Designing a minibinder against a Bradyrhizobium multi-ubiquitin domain-containing protein

The starting design is a 66-residue helical minibinder that sits against strands and loops of its target, a multi-ubiquitin domain-containing protein from Bradyrhizobium (possibly a single domain of it). All structures and binding effects described here are computed, and none is measured.

Target sequence: MTSQAIEDTEKKPDDHGKDFVEVSIDGKPKSIHRGSYTLPDLKQALGVDASLDLDVIEKDGAFHTIGDNERTTVKEGEKFISHVKKGGSS

Starting binder sequence: SPPTPQDIRDIVEGYDILRFLVDSNVSRKNILDYVDLQPIMRKYRDFFVVRVDELLRAHAARAAAQ

Modelled complex:
Amino acid sequence: MTSQAIEDTEKKPDDHGKDFVEVSIDGKPKSIHRGSYTLPDLKQALGVDASLDLDVIEKDGAFHTIGDNERTTVKEGEKFISHVKKGGSS
Amino acid sequence: SPPTPQDIRDIVEGYDILRFLVDSNVSRKNILDYVDLQPIMRKYRDFFVVRVDELLRAHAARAAAQ
């Protein structure tokens, strides 16, 4: 169950139909692998420039800016938005 | 000064993001806070505030029609 040596399909061995979820980034749908991401990996998966901040939109409509050392668990329906860093010059 | 062609593209993209925020039930206050974090939206803030209020009115009208 754990490992299959064949990678003809580019899928991981225990891939299910649930391994990819649809999220939103800057108003556009994107399919990315569910699970835990570092911030740099999440930005790369979403196509967000490394110099920008990335927020998740909470269910109450509040923005939570993802911290540099914060891991994010990505699940179906997450909504992300990017913006320039607050108070920064770069 | 008048918007450049690049500014116009950035304005259009900005409008689409504001529509997404309104459709995600983000409050007017939080949307305007976000506007202040986007350089193109700050540059044309009066324009974008009007667009946000238009979007909020349309969103409320759709909710009332359900």

The binder's first helix lays Phe20 and Leu21 over a patch that includes target Ile57, Phe63 and Ile81, with binder Val26 and Tyr34 alongside. Farther along, binder Leu37, Gln38 and Pro39 meet the target between Ser82 and Lys86. Each round mutates the parent sequence, the best design so far, and is compared with it.

1. What happens with tyrosine in place of binder Leu21? Predicted binding is much weaker, and the complex cannot be modelled reliably. In the parent sequence, this first-helix leucine rests against target Phe63 and Ile81. A rigid ring tipped with a hydroxyl may be too large and polar for that greasy space.

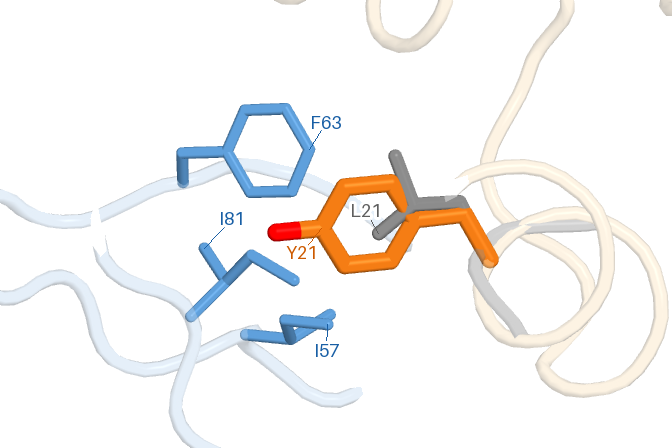
Tyrosine in place of binder Leu21, overlaid on the parent's pose near target Ile57, Phe63 and Ile81, with the old side chain gray, the new one orange and target residues blue. Only one of the repeated predictions is pictured each time, with dashes for its possible hydrogen bonds; the text goes by what most predictions agree on, which may be fewer bonds.

2. How does the binder fare with leucine in place of Asn25? Predicted binding weakens sharply, leaving its placement uncertain. Asn25 only grazes target Gly61, so its contacts do not explain the loss. It lies in the loop after the first helix, where asparagine may support a turn that leucine adopts less readily.

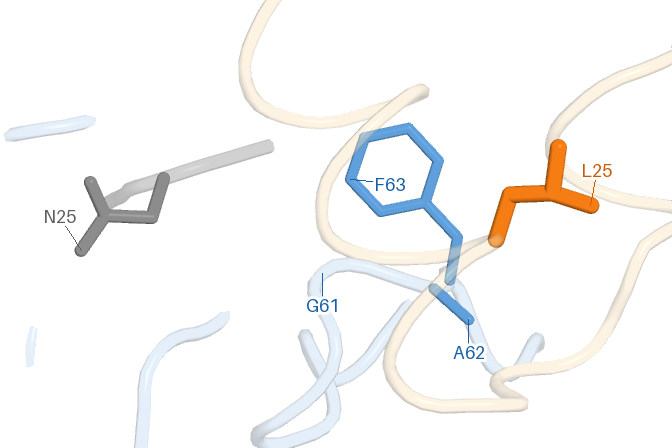
Leucine in place of binder Asn25, overlaid on the parent's pose near target Gly61, Ala62 and Phe63.

3. What comes of methionine in place of Phe20 and tyrosine in place of Leu37? The pair gives weaker predicted binding. Phe20, in the first helix, spans target Ser24, Gly27, Ile57, Lys79 and Ile81, whereas methionine reaches only Ile57. In the second helix, tyrosine keeps target Lys86 but trades His83 for Val84 and Lys85. Losing the ring's broad coverage is a plausible cause, though either mutation could contribute.

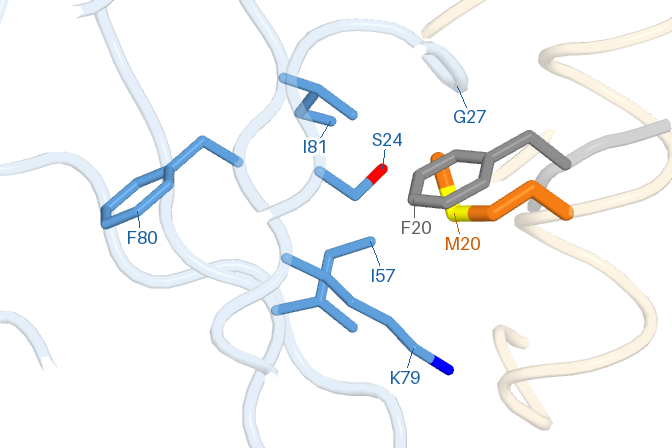
Methionine in place of binder Phe20, with target Ser24, Gly27, Ile57, Lys79 and Ile81.

4. What is the effect of tryptophan in place of binder Ser24 and glutamate in place of Leu37? Predicted binding is far weaker, with no dependable arrangement of the two proteins. The small serine hydrogen-bonds to target Lys79, and Leu37 leans on target His83 and Lys86. Tryptophan might crowd the first site, or glutamate might give up useful nonpolar contact at the second.

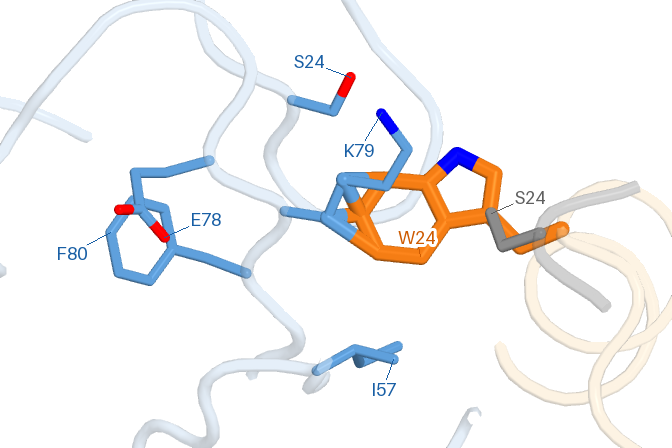
Tryptophan in place of binder Ser24, with target Ser24, Ile57, Glu78, Lys79 and Phe80.

5. How does glutamine in place of Leu21 affect the binder? The result is much weaker predicted binding and an unresolved binding mode. Glutamine is close to leucine in size, but target Phe63 and Ile81 offer its amide no side-chain hydrogen bonds. Polarity therefore seems to matter here as well as bulk.

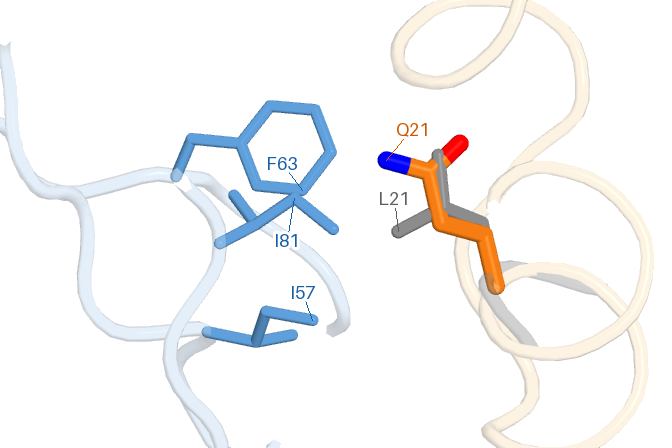
Glutamine in place of binder Leu21, overlaid on the parent's pose near target Ile57, Phe63 and Ile81.

6. What follows from asparagine in place of Phe20, alanine in place of Val26 and glutamine in place of Asn30? Predicted binding becomes much weaker, and no trustworthy complex emerges. The Phe20 ring goes, as does much of the loop valine that touches target Ile57 and Phe63. The second-helix amide that hydrogen-bonds to the backbone of target Gly61 also lengthens. Lost hydrophobic surface is a likely reason, but the effects cannot be separated.

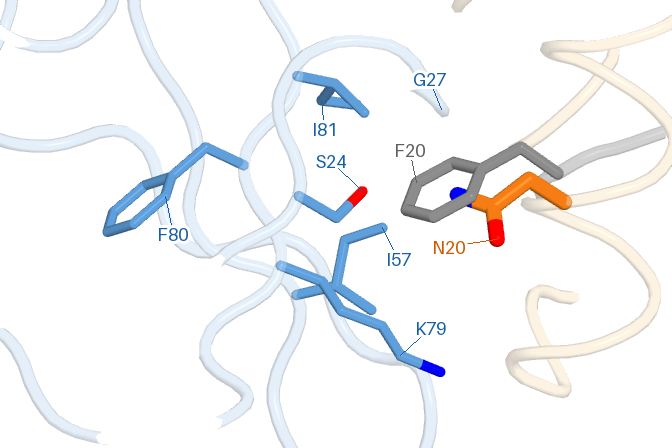
Asparagine in place of binder Phe20, with target Ser24, Gly27, Ile57, Lys79 and Ile81.

7. How does the first helix respond to histidine in place of Ile17, leucine in place of Phe20 and aspartate in place of Ser24? Together they make predicted binding far weaker, and the binder's position is in doubt. In the parent sequence, Ile17 touches target Asp26, while Phe20 and Ser24 both meet target Lys79. Aspartate could in principle pair with that lysine, but any such benefit fails to offset the combined changes.

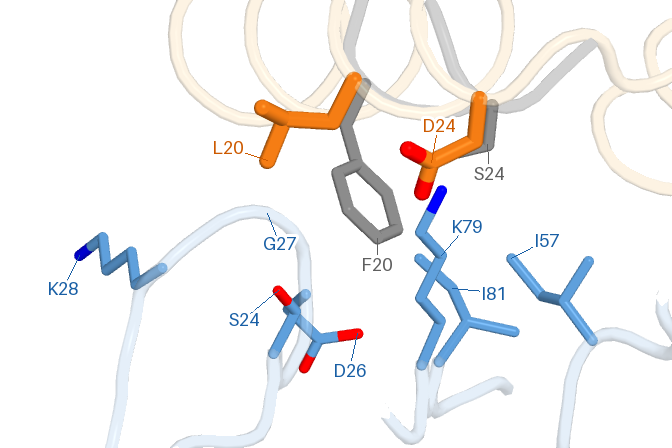
Leucine in place of binder Phe20 and aspartate in place of binder Ser24, overlaid on the parent's pose near target Gly27, Ile57, Lys79 and Ile81.

8. What does lysine in place of Leu21 do? It leaves predicted binding much weaker, without a convincing fit to the target. Lysine brings a charge to the spot where leucine meets target Phe63 and Ile81. Stripping water from a charge without supplying a partner is costly, which may account for the result.

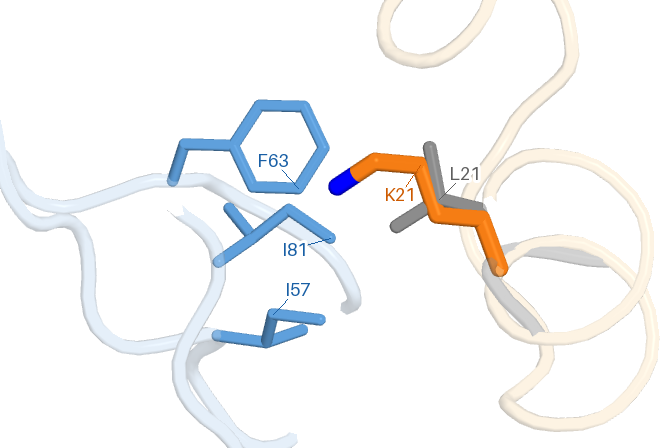
Lysine in place of binder Leu21, overlaid on the parent's pose near target Ile57, Phe63 and Ile81.

9. What changes with tyrosine in place of Ile17? Predicted binding is far weaker, and the docking becomes unreliable. The isoleucine's contact with target Asp26 hardly explains so large an effect. The bigger ring may prevent the first helix from settling against the target.

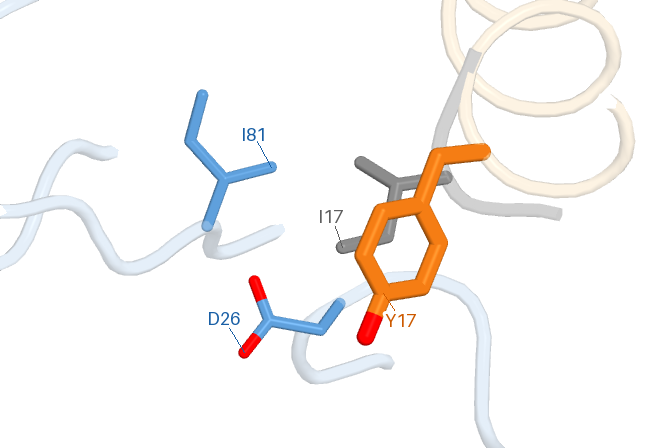
Tyrosine in place of binder Ile17, with target Asp26 and Ile81.

10. What results from methionine in place of Leu21, alanine in place of binder Ser24 and glutamine in place of Leu37? This combination has weaker predicted binding. Methionine, still nonpolar, retains target Phe63 and Ile81. Alanine touches target Ile57 but loses the hydrogen bond to Lys79, and glutamine keeps target Lys86 but not His83. Binder Gln38 and Pro39 also let go of target Ser82, His83 and Val84, suggesting that this end of the interface loosens.

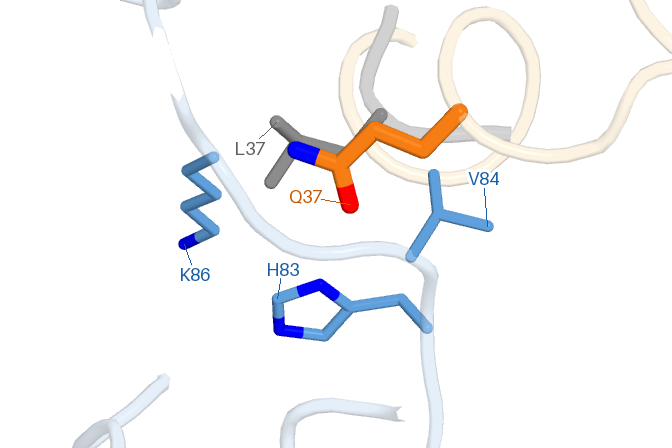
Glutamine in place of binder Leu37, with target His83, Val84 and Lys86.

11. How does the design behave with tyrosine in place of binder Val26? Predicted binding weakens greatly, and no clear pose is found. The compact valine fits against target Ile57 and Phe63 from the loop between the first two helices. There is probably too little room for an aromatic ring.

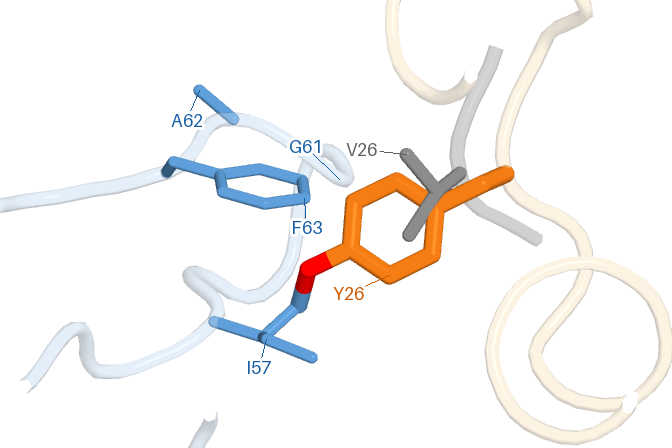
Tyrosine in place of binder Val26, with target Ile57, Gly61, Ala62 and Phe63.

12. What about lysine in place of Ile17, tyrosine in place of Phe20 and tyrosine in place of Asn30? Predicted binding comes out weaker. Lys17 still touches target Asp26. Tyr20 loses target Lys79 but keeps broad coverage and hydrogen-bonds to the backbones of target Ser24 and Phe80. Tyr30 lies along target Gly61, Ala62 and Phe63 without the old hydrogen bond to Gly61, and binder Gln38 loses its bond to target Ser82. The new contacts apparently do not make up for what is lost.

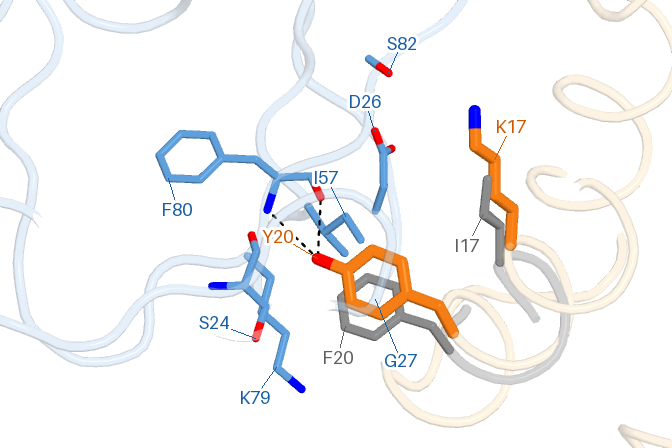
Tyrosine in place of binder Phe20 and lysine in place of binder Ile17, with target Ser24, Asp26, Ile57, Lys79 and Phe80.

13. What happens with leucine in place of binder Val26 and methionine in place of Asn30? Much weaker predicted binding follows, with the complex poorly defined. Leucine needs more room than valine beside target Ile57 and Phe63, and methionine lacks the amide that bonds to the backbone of target Gly61. Either change could be responsible.

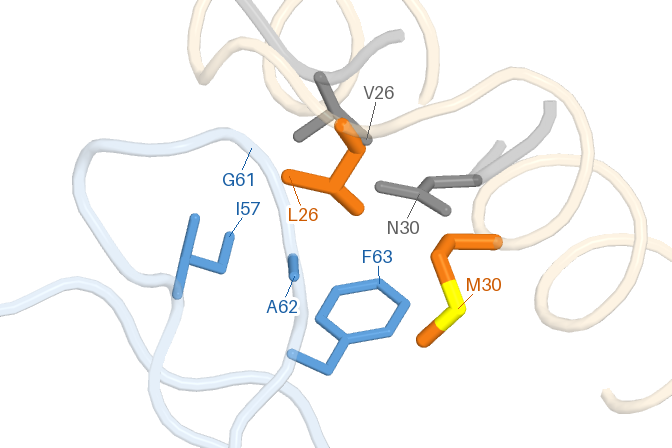
Leucine in place of binder Val26 and methionine in place of binder Asn30, with target Ile57, Gly61 and Phe63.

14. What is the outcome with arginine in place of Phe20 and phenylalanine in place of Asn30? Predicted binding is far weaker, and the binder cannot be placed with confidence. Arginine brings a positive charge where the ring meets target Ile57, Ile81 and the similarly positive Lys79. Phenylalanine cannot make the side-chain hydrogen bond to target Gly61. Both are plausible penalties.

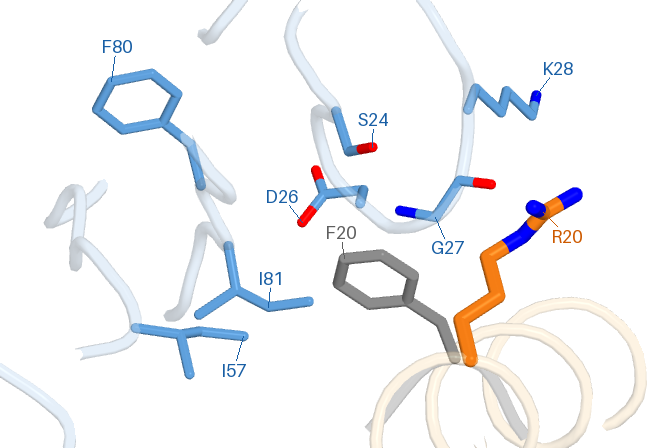
Arginine in place of binder Phe20, overlaid on the parent's pose near target Asp26, Gly27, Ile57 and Ile81.

15. What comes of leucine in place of Ile17, threonine in place of Phe20 and tyrosine in place of Pro39? The set makes predicted binding much weaker and the pose uncertain. It reshapes the contact with target Asp26, shrinks the side chain covering target Ile57 and Ile81, and removes the proline that starts the third helix beside target Val84. Losing the Phe20 ring may matter, but this round does not isolate it.

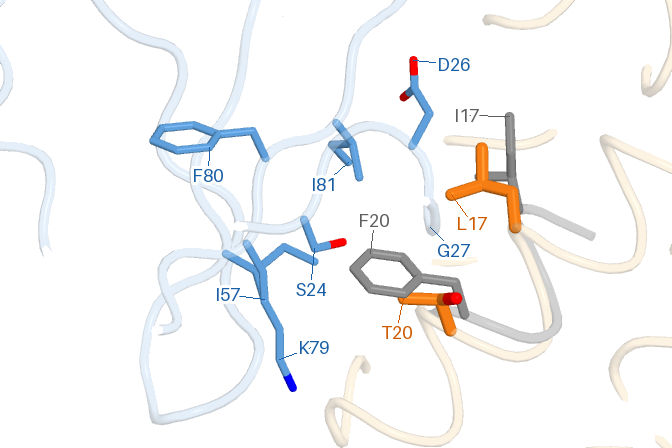
Threonine in place of binder Phe20 and leucine in place of binder Ile17, with target Asp26, Gly27, Ile57 and Ile81.

16. What does glutamate in place of Gln38 do? Predicted binding is stronger, and this variant becomes the parent sequence. The residue, in the loop before the third helix, stays against target His83, while its hydrogen bond moves from the backbone of target Ser82 to that of Val84. A carboxylate is a good acceptor for a backbone NH, and nearby target Lys85 and Lys86 may also favor its negative charge.

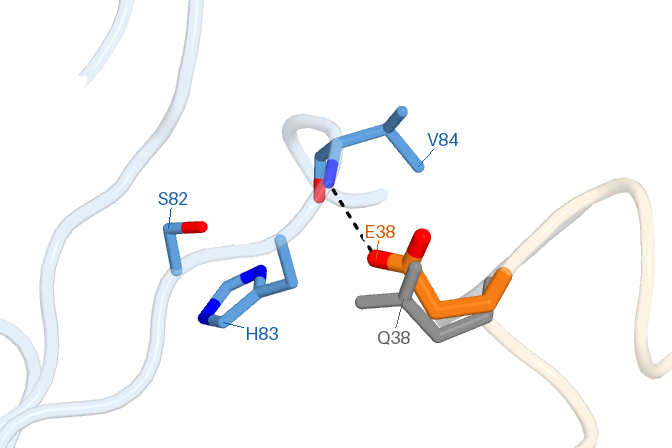
Glutamate in place of binder Gln38, with target Ser82, His83 and Val84.

17. How does the design fare with methionine in place of Phe20 and threonine in place of Leu37? Predicted binding is much weaker than for the parent sequence. Methionine keeps target Gly27 but loses Ser24, Ile57 and Lys79, and threonine keeps target Lys86 but loses His83. Binder Val26 also parts from target Ile57, although Ile17 gains target Ile81. The smaller side chains seem to thin out both ends of the interface.

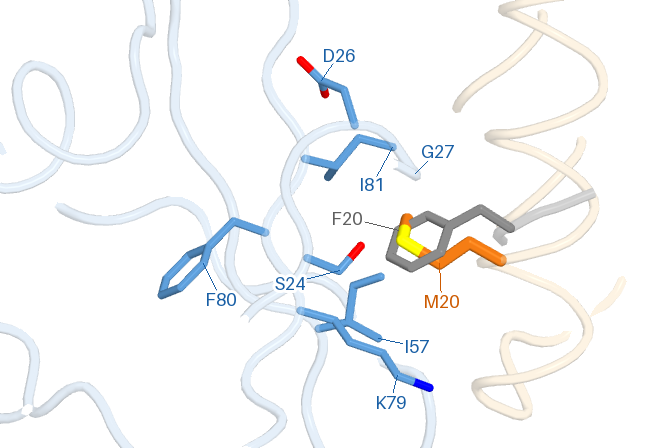
Methionine in place of binder Phe20, with target Ser24, Gly27, Ile57 and Lys79.

18. What follows from leucine in place of Ile11 and isoleucine in place of Val52? Stronger predicted binding results, and both mutations are carried forward. These positions, in the first and third helices, make no lasting contact with the target before or after, though binder Leu37 now also reaches target Val84. The helices may settle together differently, but the contacts leave the cause unclear.

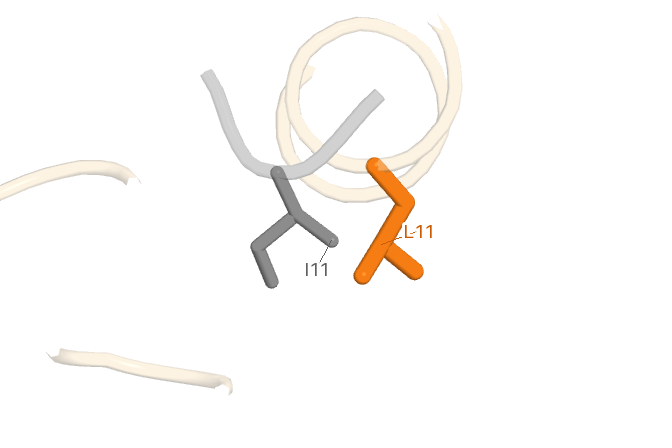
Leucine in place of binder Ile11, with no target residue near enough to be shown.

19. What is the effect of leucine in place of Pro3, aspartate in place of Asn30 and lysine in place of Arg42? Predicted binding grows stronger, and all three mutations are kept. Position 3, near the chain's start, and position 42, in the third helix, make no consistent contact with the target. In this parent sequence Asn30 rests against target Phe63, and the similarly shaped aspartate does likewise. The contacts neither explain the gain nor single out a mutation.

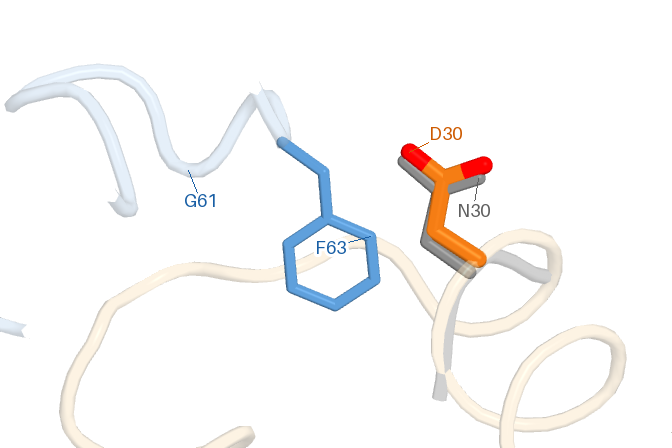
Aspartate in place of binder Asn30, with target Gly61 and Phe63.

The best design overall is the one from round 19, with far stronger predicted binding than the starting design and a confidently modelled interface. It carries Leu3, Leu11, Asp30, Glu38, Lys42 and Ile52.

Final binder sequence: SPLTPQDIRDLVEGYDILRFLVDSNVSRKDILDYVDLEPIMKKYRDFFVVRIDELLRAHAARAAAQ

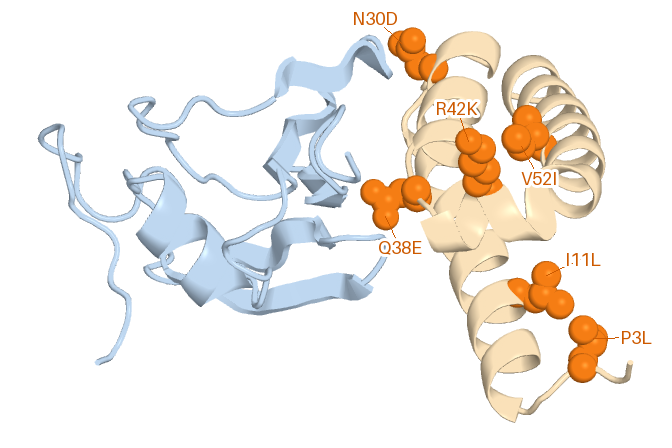
The final complex, with the target pale blue, the binder pale orange and side chains that differ from the start shown as orange spheres.

For this target, the predictions favor close-fitting hydrophobic side chains over its Ile57, Phe63 and Ile81. On the binder, that means leucine at 21, compact valine at 26 and phenylalanine at 20, with Tyr34 alongside. Every variant lacking Phe20 has weaker predicted binding, although each carries other mutations too. Around this core, the favored design keeps a small serine at 24 to hydrogen-bond to target Lys79 and a short polar side chain at 30.

Along target His83 to Lys86, the predictions favor binder Leu37, Glu38 and Pro39. Glutamate at 38, bonded to the backbone of target Val84, is the only mutation shown to improve predicted binding on its own. Changes away from the interface may also help.

The predictions argue against tyrosine at binder positions 17, 21 or 26, polar or charged side chains at 21, and leucine in the loop at 25.